Designing a minibinder against RegX3

The target is the sensory transduction protein RegX3 from Catenulispora, or possibly one domain of it. The site spans helices, loops and a strand, mostly toward the C-terminus, and mixes hydrophobic and charged side chains with exposed backbone.

Target sequence: MRLVVAGRRDDRVQPALDNALRLDGFAVRRLRADDLPGMAAFSPHAVLLDLGLLDEEALALCERIRRQTEAALVAITARADRGLWIEGRRIGVDDFVVKPYGLTELSTRIRAAVRTPTERPDHLGVGPVVVDAEERRVNVHGQPVVLTRKEFDLLHLLASTPGAVLCRELILRKVWHTTEKSANRTLEVHIATLRAKLGVPDLIRTVRGIGYVADSELPRSIRV

Starting 64-residue minibinder: DDAWIFELARELTPEQREIFLEQFRKFRPLIREAAGSSPDEIRRLRRIMRRSMIAMYLLLVSDR

Modelled complex:
Amino acid sequence: MRLVVAGRRDDRVQPALDNALRLDGFAVRRLRADDLPGMAAFSPHAVLLDLGLLDEEALALCERIRRQTEAALVAITARADRGLWIEGRRIGVDDFVVKPYGLTELSTRIRAAVRTPTERPDHLGVGPVVVDAEERRVNVHGQPVVLTRKEFDLLHLLASTPGAVLCRELILRKVWHTTEKSANRTLEVHIATLRAKLGVPDLIRTVRGIGYVADSELPRSIRV
Amino acid sequence: DDAWIFELARELTPEQREIFLEQFRKFRPLIREAAGSSPDEIRRLRRIMRRSMIAMYLLLVSDR
Repeated sequence: MRLVVAGRRDDRVQPALDNALRLDGFAVRRLRADDLPGMAAFSPHAVLLDLGLLDEEALALCERIRRQTEAALVAITARADRGLWIEGRRIGVDDFVVKPYGLTELSTRIRAAVRTPTERPDHLGVGPVVVDAEERRVNVHGQPVVLTRKEFDLLHLLASTPGAVLCRELILRKVWHTTEKSANRTLEVHIATLRAKLGVPDLIRTVRGIGYVADSELPRSIRV
Repeated sequence: DDAWIFELARELTPEQREIFLEQFRKFRPLIREAAGSSPDEIRRLRRIMRRSMIAMYLLLVSDR
């Protein structure tokens, strides 16, 4: 599957993202977002476009790319914005991915956009749990579950990287903005509370000595 | 076989690299403990490790 990876004007090189996508089976070409001839010559099945902020200039860029290619168009944004998201879908952006994201989720969304363009709402699913990042809502088996701000952020992070084990230090850094190991107890309490509120056995698993994983395909023999 | 982990680590700040490589070191005992398991289970654990290390890398660099 041929994939163009492009950034908006600020060409921050992230060769590790390109390499990660190649390891996941994509034929990756990194281009500037305004290199429309290079994009056409590659004949991509999909374009992954890192917009940074989703603003009017970003939408104009999406529209120019949409006019030049029939490839699936997946945009990465730093923040959810309902109004601009609706406009982006109208101009033909097939999916939006809000940071933070994992490779598995990103790859799955790209492949889905190639098969079924412009169909799916911007939700994360892990088993029976559906996370709406924009509305900050969670449903389990179609029923709403009320989470605190930290409980939601913790779930959102884990659900953004399904099947990936995230270490405690990374989770504390991302959700609590701390590097202090003394916060490990706070994390443990939040995991326990989150498990209880979700009521889904084995949805969030502890990998002892490392951290936590959502929607695990881990062998049950992994324990301490 | 694990050269790609060290290639990714080179692109991280020293602080990020320490966190990243520490997680990699924690996976090695888990894979070693699985040595008496089926080859399929070992392959699954290696796949989980790769997924986890790439996810950590992407999360670390997204804060730049």

All structures and outcomes here come from computation, and none from experiment.

1. Q: True or false: compared with the starting design, E to V at position 41 changes binding very little. A: True, as modelled. In the binder's third helix, E41 rests against target P219 and hydrogen-bonds to target S221. Valine cannot make that bond and only grazes target I222, while binder R44 loses contact with target P219. These contacts appear dispensable, and the starting design remains the running best.

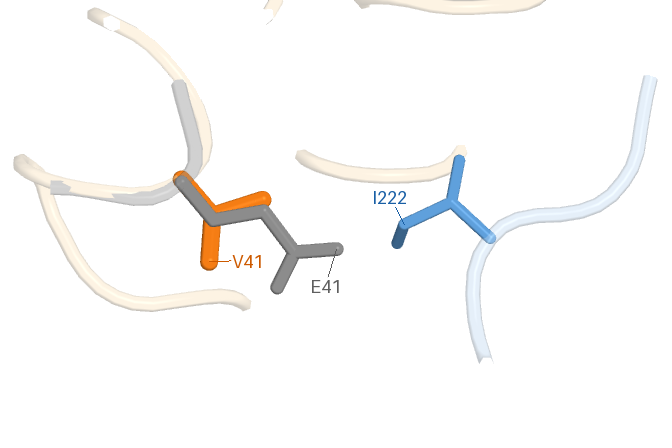
E to V at position 41 beside target I222, with the old side chain gray, the new one orange and the target's residues blue. Throughout, dashed lines are the polar contacts of just the one model drawn; the description keeps to bonds found in a majority of the models.

2. Q: Predict the outcome of E to K at position 33 with S to E at position 52 on complex formation. A: It is predicted to be strongly disfavoured, and both substitutions are dropped. Binder E33, in the second helix, has no stable target contact, whereas S52, in the third, nestles against target A164 and V165 and hydrogen-bonds to the V165 backbone. The variant cannot be placed reliably, so its contacts are unknown. A longer, charged side chain may not fit at position 52, but neither substitution is tested alone.

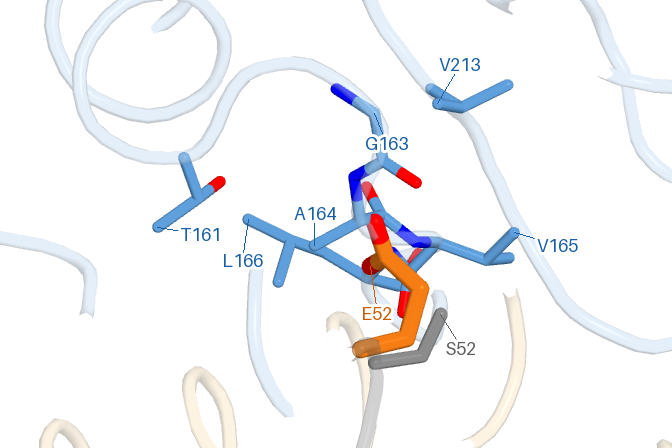
S to E at position 52, superimposed on the earlier design's pose, near target G163, A164, V165 and L166.

3. Q: Would L to K at position 59 be a step backward for this binder? A: Yes, predicted binding worsens. Late in the third helix, binder L59 sits among target P100, L157, L166 and L170. Lysine keeps the backbone hydrogen bond to target K174 and adds a bond to target S160, but loses P100 and L166. Binder Y57 and L58 also lose target A16 and L17, respectively. A charged tip probably suits this hydrophobic patch poorly, and leucine stays.

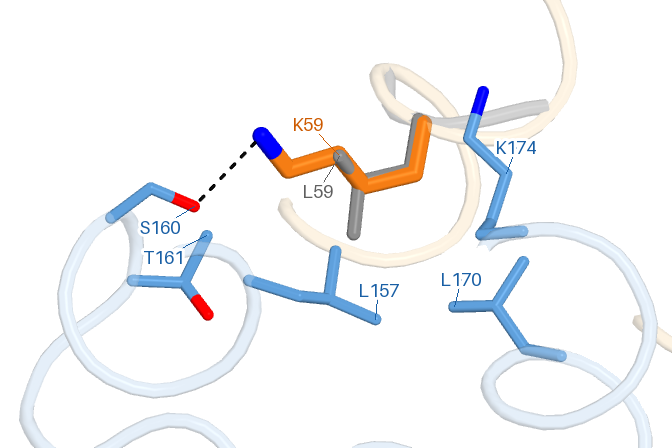
L to K at position 59, with target L157, S160, L170 and K174.

4. Q: True or false: compared with the running best, F to Y at position 27 with L to Y at position 45 changes binding very little. A: False; predicted binding deteriorates. Binder F27, in the second helix, lies against target V165 and I210, but tyrosine keeps only I210. In the third helix, binder Y45 retains leucine's contact with target I222 and adds P219. The hydroxyl at 27 or the bulk at 45 could be responsible. Neither substitution is kept.

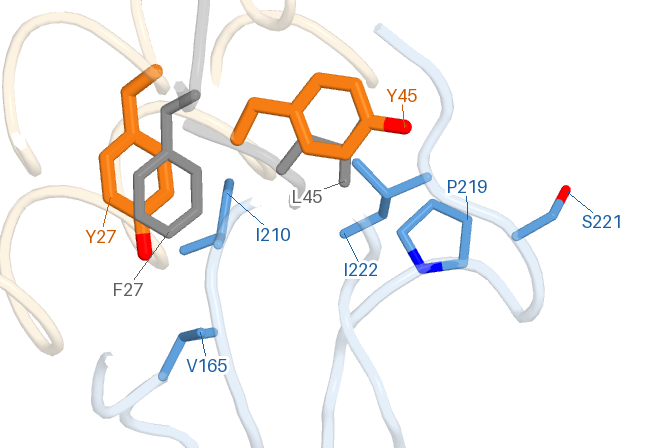
F to Y at position 27 and L to Y at position 45, with target V165, I210, P219 and I222.

5. Q: Predict the outcome of L to Q at position 59 on complex formation. A: It is predicted to be disfavoured, so leucine again stays. Glutamine preserves most of leucine's contacts and leans on target K174, and binder D63 gains a salt bridge to target R173. Like lysine, however, glutamine loses target L166. Since a neutral polar residue also fares worse, the patch seems to prefer a hydrophobic partner.

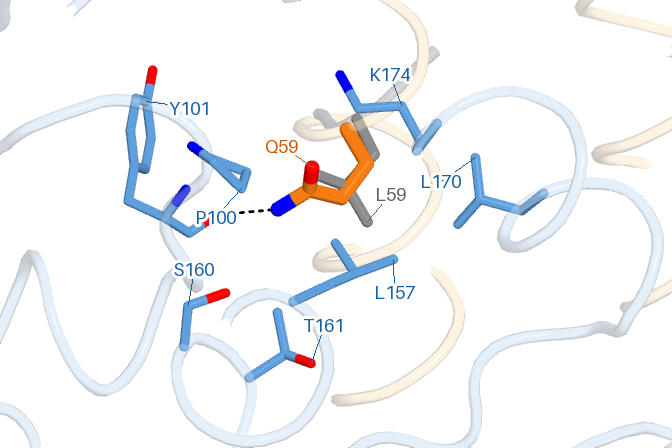
L to Q at position 59, with target P100, L157, L170 and K174.

6. Q: Would M to H at position 56 be a step backward? A: No, it is a predicted step forward. In the third helix, binder M56 touches target C167 and L170. Histidine lies against target L166 and L170 and hydrogen-bonds to the C167 backbone. Its compact ring plausibly suits a spot where leucines border exposed backbone. This variant becomes the running best.

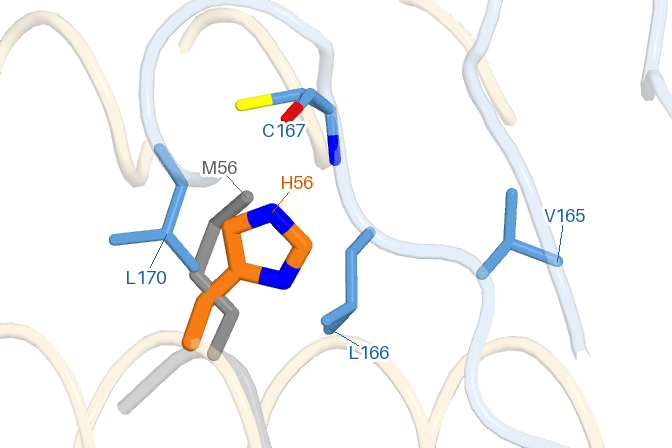
M to H at position 56, with target V165, L166, C167 and L170.

7. Q: True or false: compared with the running best, H to A at position 56 with S to A at position 62 changes binding very little. A: True, by prediction. Binder A56 loses the bond to target C167 and only brushes L170. At the end of the third helix, binder A62 loses serine's hydrogen bonding to target K174. Meanwhile, binder I19 gains target L170 and R173, and binder Q23 bonds to the C167 backbone. These gains may compensate, or histidine's earlier benefit may partly reflect removing methionine. The running best keeps H56 and S62.

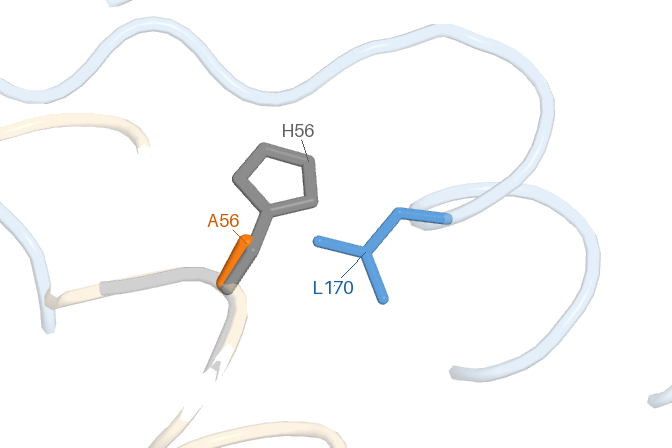
H to A at position 56, with target L170.

8. Q: Predict the outcome of S to T at position 52 with L to R at position 58 on complex formation. A: It is predicted to be favoured, and both third-helix substitutions join the running best. Threonine retains a hydroxyl, the backbone bond and the packing at target V165, though it loses A164. Binder R58 gives up leucine's contact with target L17 and only skims E70. The binder shifts, losing target P15, A16 and A20, while its Q23 gains a bond to the backbone of target I210. The new placement may explain the gain, but neither substitution can be credited alone.

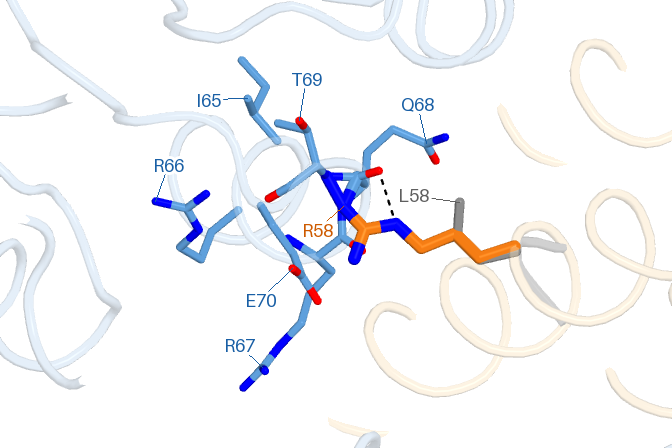
L to R at position 58, with target R67, Q68, T69 and E70.

9. Q: Would E to D at position 15 with R to H at position 51 be a step backward? A: No, the prediction is more like standing still. Although the binder shifts, its second-helix D15 preserves the salt bridge to target R173. In the third helix, binder H51 still meets target G163 and A164 but trades a salt bridge with E217 for a hydrogen bond to the P162 backbone. The exchange looks roughly even, and neither substitution is carried forward.

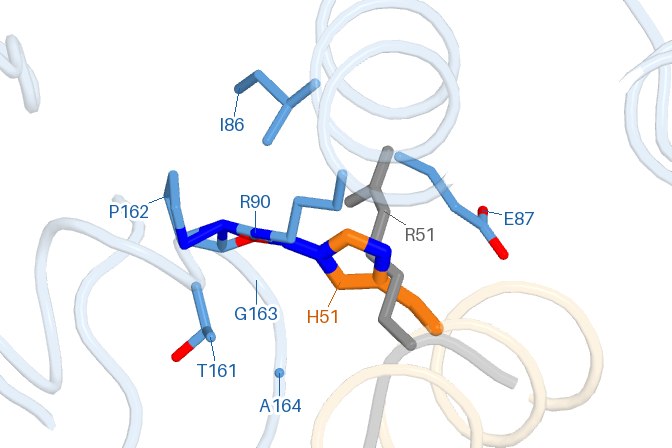
R to H at position 51, with target P162, G163 and A164.

10. Q: True or false: compared with the running best, K to W at position 26 changes binding very little. A: False; modelled binding deteriorates. In the second helix, binder K26 lies on target I210, and tryptophan also reaches V207 and V224. But the binder moves: its Q23 loses the bonds to the backbones of target V165 and I210, its F27 leaves V165, and its E15 approaches the like-charged target E169. The large ring apparently costs its neighbours more than it adds, and lysine stays.

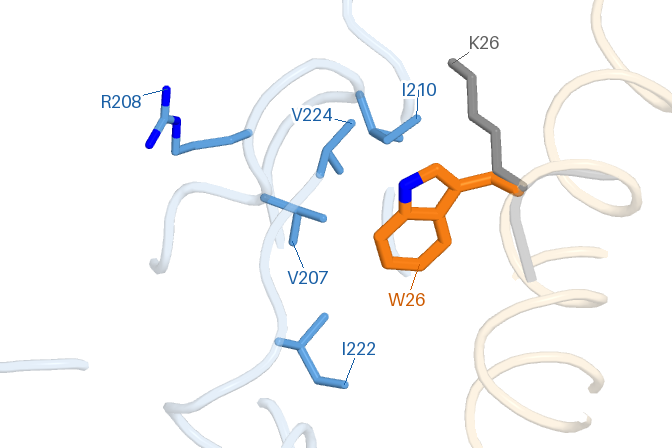
K to W at position 26, with target V207, I210 and V224.

11. Q: Predict the outcome of Q to V at position 23 with D to E at position 40 on complex formation. A: It is predicted to be about unaffected. In the second helix, binder V23 still touches target C167 but cannot make glutamine's bonds to the V165 and I210 backbones. Position 40, in the third helix, has no lasting contact either way. As the binder shifts, its L30 loses target I210 and its K26 bonds to the backbone of target G209, perhaps offsetting the losses. The running best is unchanged.

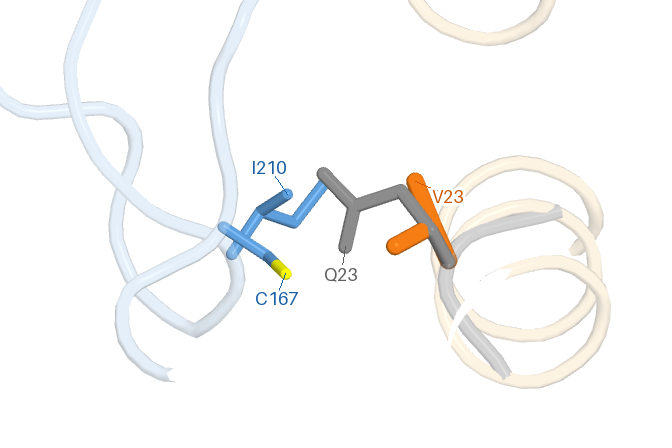
Q to V at position 23, with target C167 and I210.

12. Q: Would I to R at position 54 with D to E at position 63 be a step backward? A: No, predicted binding holds about level. Binder I54, in the third helix, rests on target Q68, whereas arginine scarcely reaches target A71 and A72 in a shifted pose. In the binder's terminal loop, E63 keeps the salt bridge to target R173 and adds K174, while binder I19 gains R173. Gains and losses may cancel or may all be minor. Neither substitution is retained.

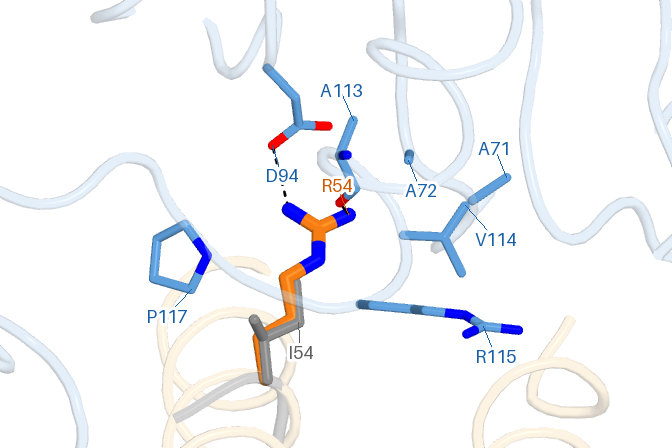
I to R at position 54, with target residues including A71 and A72.

13. Q: True or false: compared with the running best, D to E at position 63 alone changes binding very little. A: True, as computed. Either acid pairs with target R173, although the binder shifts and its R44 loses target P219. The loop probably accommodates both side-chain lengths, and D63 stays.

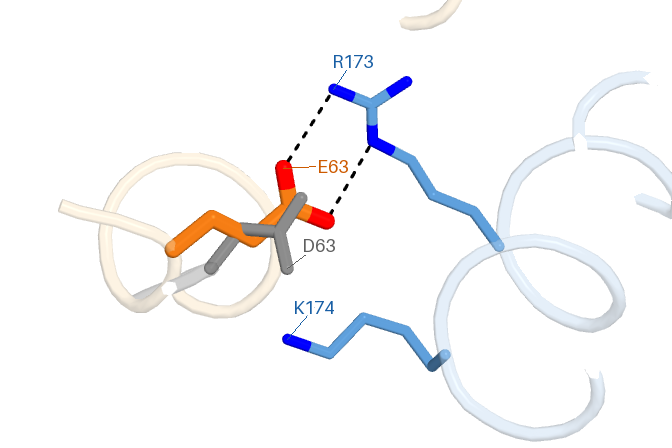
D to E at position 63, with target R173 and K174.

14. Q: Predict the outcome of I to V at position 48 with R to M at position 51 on complex formation. A: It is expected to be essentially unaffected. In the third helix, the binder's smaller V48 keeps target L218 but loses E217. Binder M51 keeps target G163 but loses A164 and the E217 salt bridge, and binder R44 leaves target P219. The contacts do not explain why these losses cost so little. The running best stands.

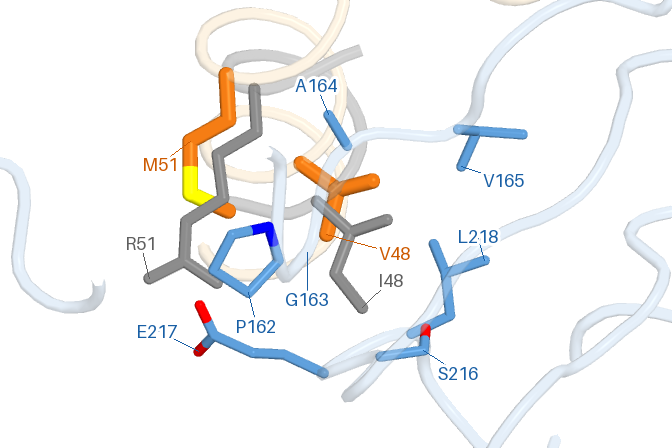
I to V at position 48 and R to M at position 51, with target G163, A164, E217 and L218.

15. Q: Would E to R at position 7 with R to D at position 47 be a step backward? A: No, it is closer to standing still in the model. In the first helix, binder E7 only grazes target P37, whereas arginine lies against target P100 and bonds to its backbone. In the third helix, binder D47 forfeits arginine's salt bridge to target E217. The binder shifts, and its I48 replaces R44 against target P219. The effects may balance, and neither substitution is adopted.

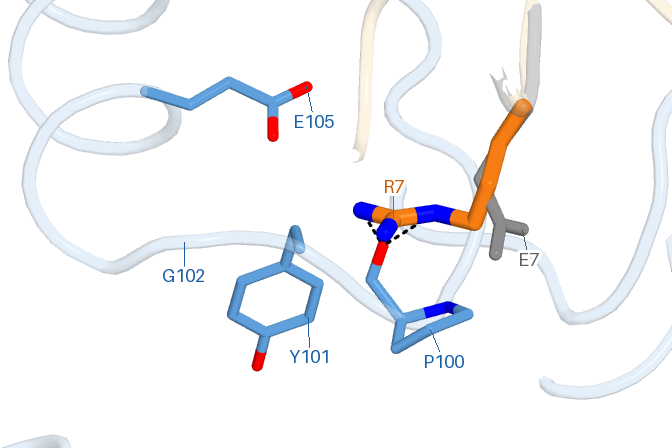
E to R at position 7, with target P100, Y101, G102 and E105.

The best design overall is variant 8, carrying S to T at position 52, M to H at position 56 and L to R at position 58. It is predicted to bind far better than the starting design, and its interface is modelled with confidence.

Final sequence: DDAWIFELARELTPEQREIFLEQFRKFRPLIREAAGSSPDEIRRLRRIMRRTMIAHYRLLVSDR

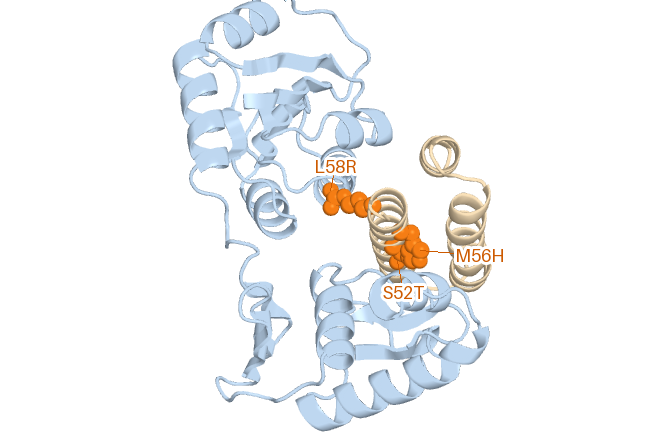
The whole final complex, with the target pale blue, the binder pale orange and the side chains that differ from the start as orange spheres.

The predictions favour a binder whose second and third helices cover the target's loop around V165 and the hydrophobic residues beside it. On the binder, they favour leucine at 59 against target L157, L166 and L170, and a small hydroxyl-bearing residue at 52 bonded to the target's V165 backbone. Threonine at 52 is favoured together with arginine at 58. Histidine is preferred to methionine at 56, though alanine does about as well when paired with alanine at 62. Binder K26, F27 and L45 are best retained against target I210, V165 and I222.

The predictions allow either acid at binder positions 15 and 63, facing target R173, and tolerate the substitutions at 7, 23, 40, 41, 47, 48, 51 and 54 in the combinations tried. They disfavour lysine or glutamine at 59, tryptophan at 26, paired tyrosines at 27 and 45, and above all glutamate at 52 combined with lysine at 33.